User: The target is an IS200/IS605 family transposase.

Target sequence: MREPYTQLYVHLVWATWDRLPLITPKLEPRIYAAIAEKCREHKCLPIAIGGTEDHTHLLTRFHTTTAIATLVKEVKGSSSHLVTHAIMPGAFFKWQGAYGAFTIRKSEVPTVKAYIENQKQHHAENRLFPELEEVFVQDEE

Starting nanobody, numbered sequentially along its chain: DVQLQASGGGSVQAGGSLRLSCVASQNLSIYLPVGWYRQVPGSQRERVALIWDEYTYYAGSVEGRFTISRDNAKNSIYLQMNNLKPEDSAVYYCRAYVKGGYWGQGTQVTVSS

Expert: All structures and binding outcomes here are computational predictions, not assay results.

User: What does changing the binder's Leu50 to Phe and Tyr57 to Ser do to the predicted strength of the complex?

Expert: Nothing notable, so the starting design remains the running best. Both CDR2 positions still touch target Pro21, but Phe50 loses target Leu20, and Ser57 lacks tyrosine's hydrogen bond to the Pro21 backbone. Binder Tyr31 and Tyr97 also lose hydrogen bonds. A new contact between binder Trp52 and target Phe93 may partly compensate.

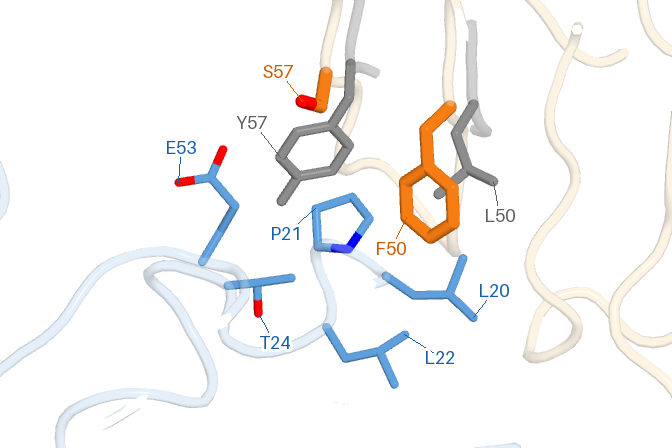
Leu50 to Phe and Tyr57 to Ser, with old side chains gray, new ones orange, and target residues including Leu20 and Pro21 blue. Only one of the repeated predictions is pictured each time, with dashes for its possible hydrogen bonds; the discussion ignores those that don't recur across predictions.

User: Should Leu32 to Ile with Leu50 to Gly and Tyr55 to Ser be avoided?

Expert: Yes, predicted binding drops sharply, and no reliable pose emerges. Leu32 in CDR1 only grazes target Phe92, whereas Leu50 covers target Leu20 and Pro21, and Tyr55 in CDR2 lies along target Thr24, Pro25 and Lys26. Shrinking both probably removes useful packing.

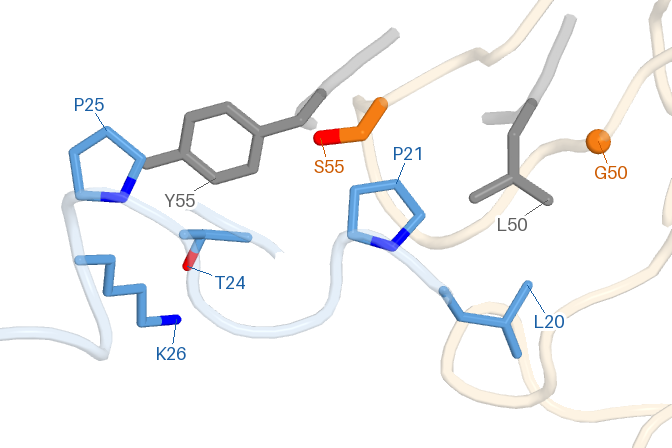
Tyr55 to Ser and Leu50 to Gly beside target Leu20, Pro21 and Thr24.

User: After Pro33 to Leu, Tyr55 to Ser and Tyr57 to Glu, how well is this binder expected to bind?

Expert: Probably far less well than before. Pro33 in CDR1 originally rests on target Phe92, and the tyrosines hydrogen-bond to the target backbone at Lys26 and Pro21. The mutant cannot be placed confidently, and no single change can be blamed.

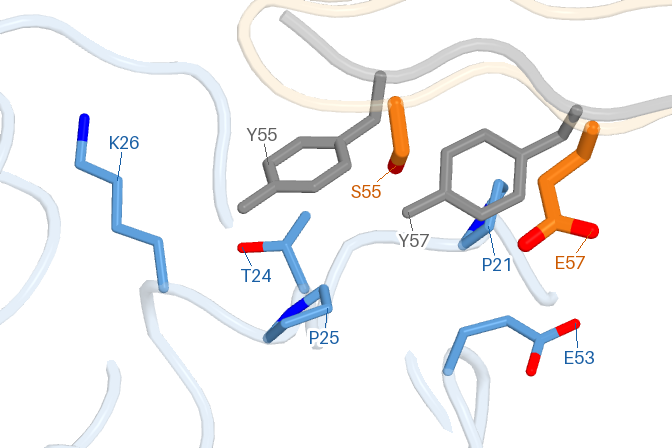
Tyr57 to Glu and Tyr55 to Ser, overlaid on the earlier pose near target Pro21 and Lys26.

User: What does Tyr55 to Leu do to the strength of the modelled complex?

Expert: Nothing notable. Leucine keeps target Thr24 but gives up Pro25 and Lys26, and binder Tyr57 loses its hydrogen bond. Packing against Thr24 may be enough in this setting.

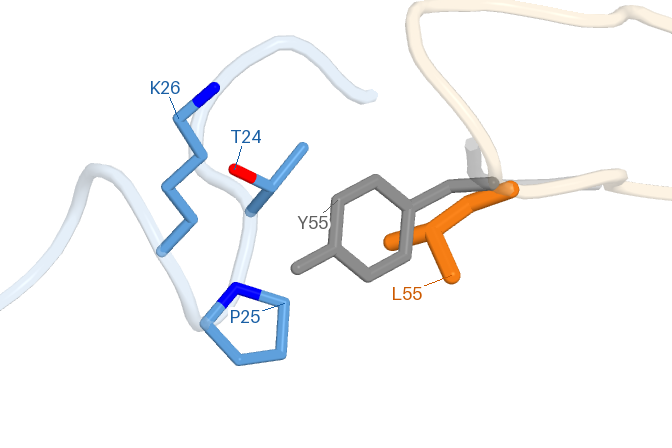
Tyr55 to Leu beside target Thr24, Pro25 and Lys26.

User: Should Tyr55 to Glu with Arg95 to Lys be avoided?

Expert: Yes, computed binding drops. In CDR3, Lys95 preserves arginine's salt bridge to target Asp18 and adds one to Glu141. Glu55, however, only brushes target Thr24, so losing tyrosine's contacts may outweigh the extra charge pair.

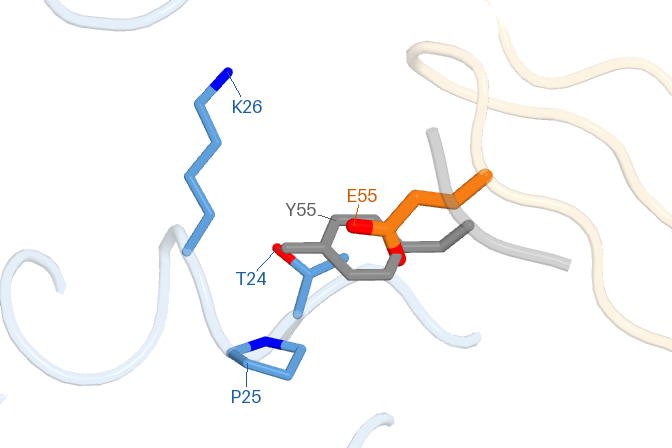
Tyr55 to Glu near target Thr24, Pro25 and Lys26.

User: After Trp52 to Lys, Tyr57 to Lys and Tyr97 to Phe, how well is the binder predicted to bind?

Expert: Probably much less well, with no dependable pose. Trp52 in CDR2 normally sits against target Leu22, Thr24, Leu27 and Met88, a mostly nonpolar patch unlikely to suit lysine. The other changes remove hydroxyls that can bond to target Pro21 and Asp18, so the causes remain entangled.

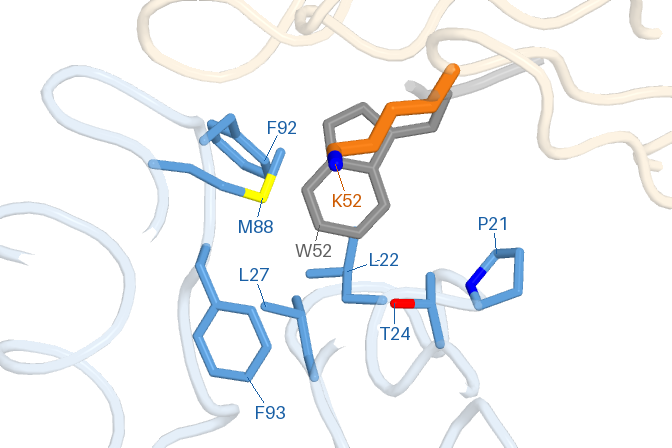
Trp52 to Lys, overlaid on the earlier pose among target Leu22, Leu27 and Met88.

User: What does Tyr97 to Leu do to the complex's computed strength?

Expert: It weakens it greatly, leaving the pose uncertain. Tyr97 in CDR3 lies against target Trp17, Leu20 and Phe92 and hydrogen-bonds to Asp18. Leucine is shorter and has no polar tip, which may fit this mixed surface poorly.

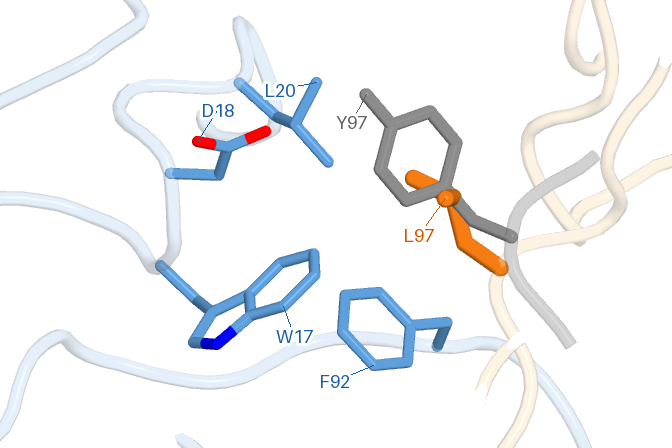
Tyr97 to Leu among target Trp17, Asp18, Leu20 and Phe92.

User: Should the binder's Asp53 to Glu be avoided?

Expert: Yes, predicted binding drops. This CDR2 aspartate forms a salt bridge with target Lys26 and touches Met88. Glutamate keeps the charge, so its extra length may be the problem, though there is no trustworthy pose to confirm that.

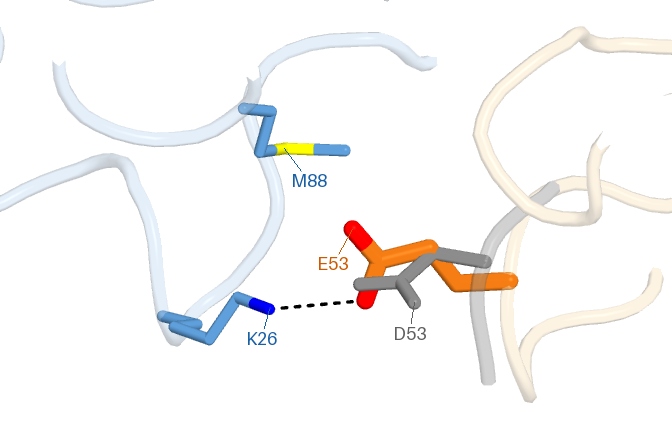
Binder Asp53 to Glu beside target Lys26 and Met88.

User: After Leu50 to Phe, Tyr55 to Asp and Tyr57 to Glu, what binding is expected?

Expert: Probably far weaker than before, with no settled pose. Acids replace the rings that cover target Pro21 and Thr24 through Lys26. Burying charge there is plausibly costly, though the changes are not tested separately.

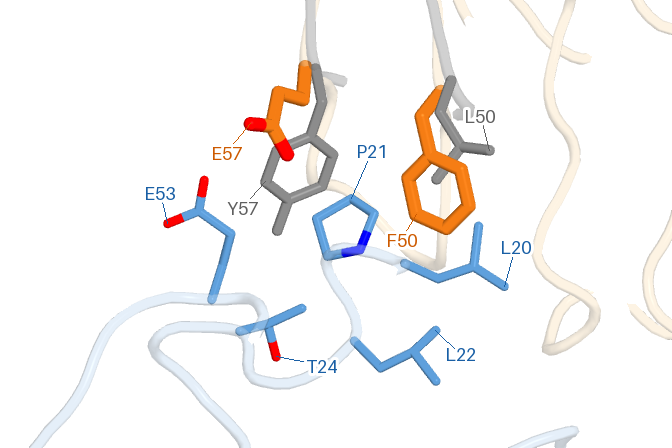
Tyr57 to Glu and Leu50 to Phe near target Leu20, Pro21 and Glu53.

User: What do Tyr31 to Trp and Tyr55 to Asn do to the complex's predicted strength?

Expert: They weaken it. In CDR1, Trp31 still meets target Met88 and Ala91 but loses the backbone hydrogen bond with Phe92. Asn55 retains only a faint touch on target Thr24. Either loss could matter.

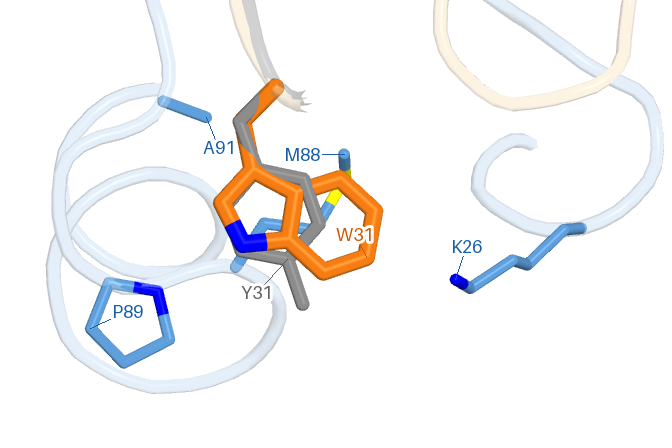
Tyr31 to Trp beside target Met88, Pro89 and Ala91.

User: Should Tyr31 to Arg with Tyr57 to Phe be avoided?

Expert: No, it boosts predicted binding, and this mutant becomes the running best. Arg31 keeps tyrosine's contacts and adds a hydrogen bond to the backbone of target Pro89. Phe57 stays on target Pro21 without the former hydrogen bond. Binder Tyr97 gains packing against target Asp18, while binder Asp53 loses its salt bridge. Neither change can take the credit alone.

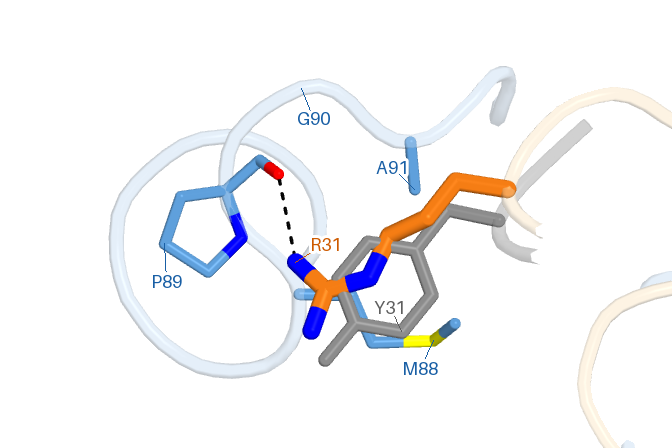
Tyr31 to Arg near target Met88, Pro89 and Ala91.

User: After Phe57 to Leu, how well is this binder expected to bind?

Expert: Probably far less well than the running best, and its placement becomes unreliable. Leucine may not reproduce the ring's fit against target Pro21. Still, serine is tolerated here alongside Phe50, so a ring is not always required.

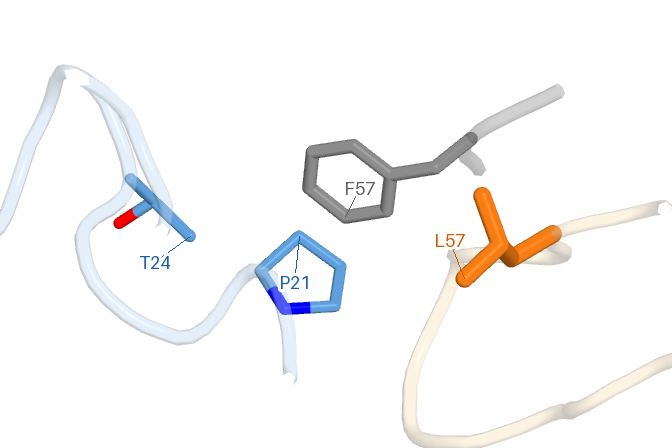
Phe57 to Leu beside target Pro21 and Thr24.

User: What does Trp52 to Tyr do to the modelled complex's strength?

Expert: It strengthens it, and Tyr52 joins the running best. The smaller ring keeps target Leu22 and Thr24, loses Leu27 and Met88, and gains a hydrogen bond to the Phe92 backbone. Binder Asp53 and Tyr55 re-engage target Lys26, although binder Leu50 leaves target Leu20. The polar gains appear to outweigh the lost packing.

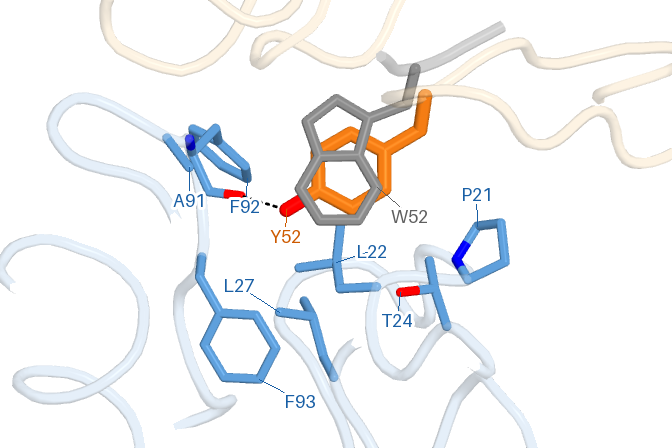
Trp52 to Tyr among target Leu22, Thr24 and Phe92.

User: Should Tyr55 to Ile with Tyr97 to Gln be avoided?

Expert: Yes, computed binding falls steeply. Ile55 holds target Thr24 but loses Pro25 and Lys26. Gln97 keeps tyrosine's packing without its hydrogen bond to target Asp18. Since Leu55 sheds similar contacts harmlessly, the contacts do not fully explain so large a drop.

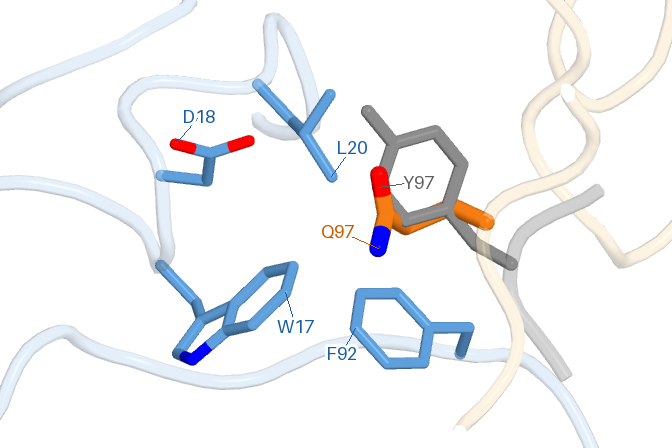
Tyr97 to Gln among target Trp17, Asp18, Leu20 and Phe92.

User: After Leu32 to Val and Tyr97 to Arg, how well is the binder predicted to bind?

Expert: Probably about as well as before, so the running best stands. Position 32 remains peripheral. Arg97 keeps only target Phe92, losing Trp17, Asp18 and Leu20, and binder Arg95 loses its salt bridge. The contacts do not show why this is tolerated.

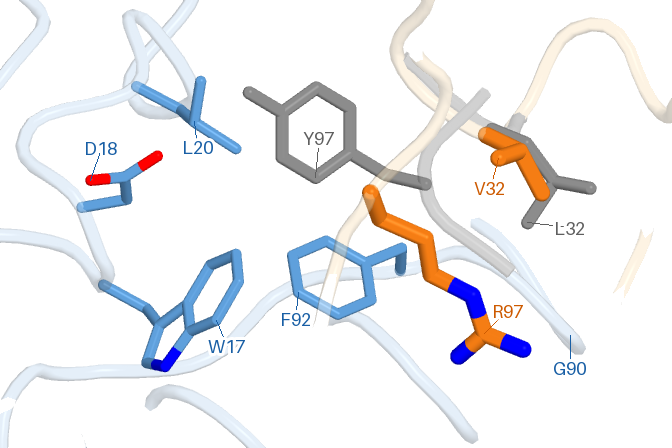
Tyr97 to Arg and Leu32 to Val near target Trp17, Asp18 and Phe92.

User: What do Arg31 to Tyr, Tyr97 to Gln and Gly101 to Ser do to the complex's predicted strength?

Expert: They strengthen it, giving a new running best. Tyr31 gives up the hydrogen bond to target Pro89, and Gln97 the one to target Asp18, but both keep their packing. Ser101 in CDR3 now grazes target Trp17, and binder Tyr52 reaches target Met88. The source of the gain is unclear, but Gln97 is acceptable here, suggesting that its earlier setback reflects Ile55 or that pairing.

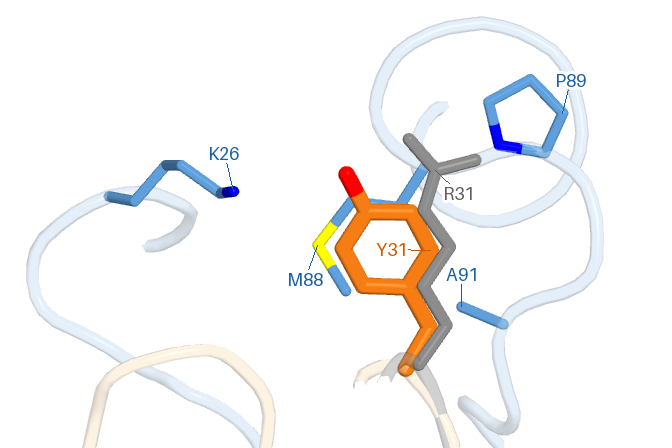
Arg31 to Tyr beside target Met88, Pro89 and Ala91.

User: Which design is best overall?

Expert: This latest mutant, which is predicted to bind far better than the start and has a confident modelled interface. It carries Trp52 to Tyr, Tyr57 to Phe, Tyr97 to Gln and Gly101 to Ser, with Tyr31 restored.

Final sequence: DVQLQASGGGSVQAGGSLRLSCVASQNLSIYLPVGWYRQVPGSQRERVALIYDEYTFYAGSVEGRFTISRDNAKNSIYLQMNNLKPEDSAVYYCRAQVKGSYWGQGTQVTVSS

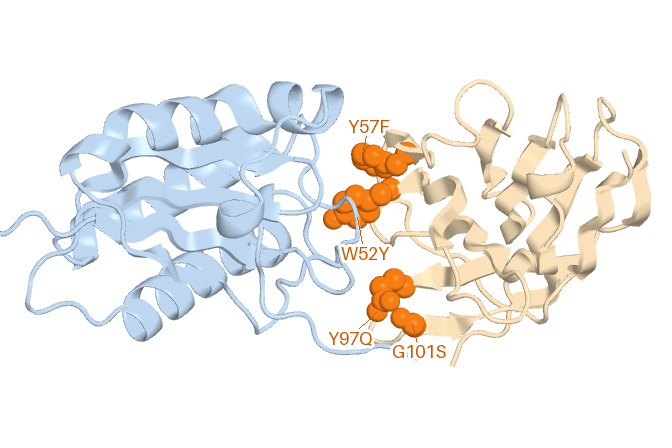
The final complex, with the target pale blue, the binder pale orange and side chains that differ from the start as orange spheres.

User: What does this target want from a binder?

Expert: The predictions favor aromatic packing and hydrogen bonds to the backbone of its loops. In CDR2, that means Tyr52 against target Leu22, Thr24 and Met88 and bonded to Phe92, Tyr55 along target Thr24 through Lys26, and Phe57 with Leu50 on target Pro21. In CDR1, Tyr31 or Arg31 covers target Met88 and Ala91 while keeping the backbone bond to Phe92.

Binder Asp53 and Arg95 supply charge partners for target Lys26 and Asp18, though neither bridge appears indispensable. Binder position 97, near target Trp17, Leu20 and Phe92, seems to suit a long side chain with a polar end.

The predictions disfavor leucine at binder positions 57 and 97 and glutamate at 53. With less certainty, because other changes accompany them, they also argue against glycine at 50, lysine at 52, charges at 57, and isoleucine or small polar or acidic residues at 55.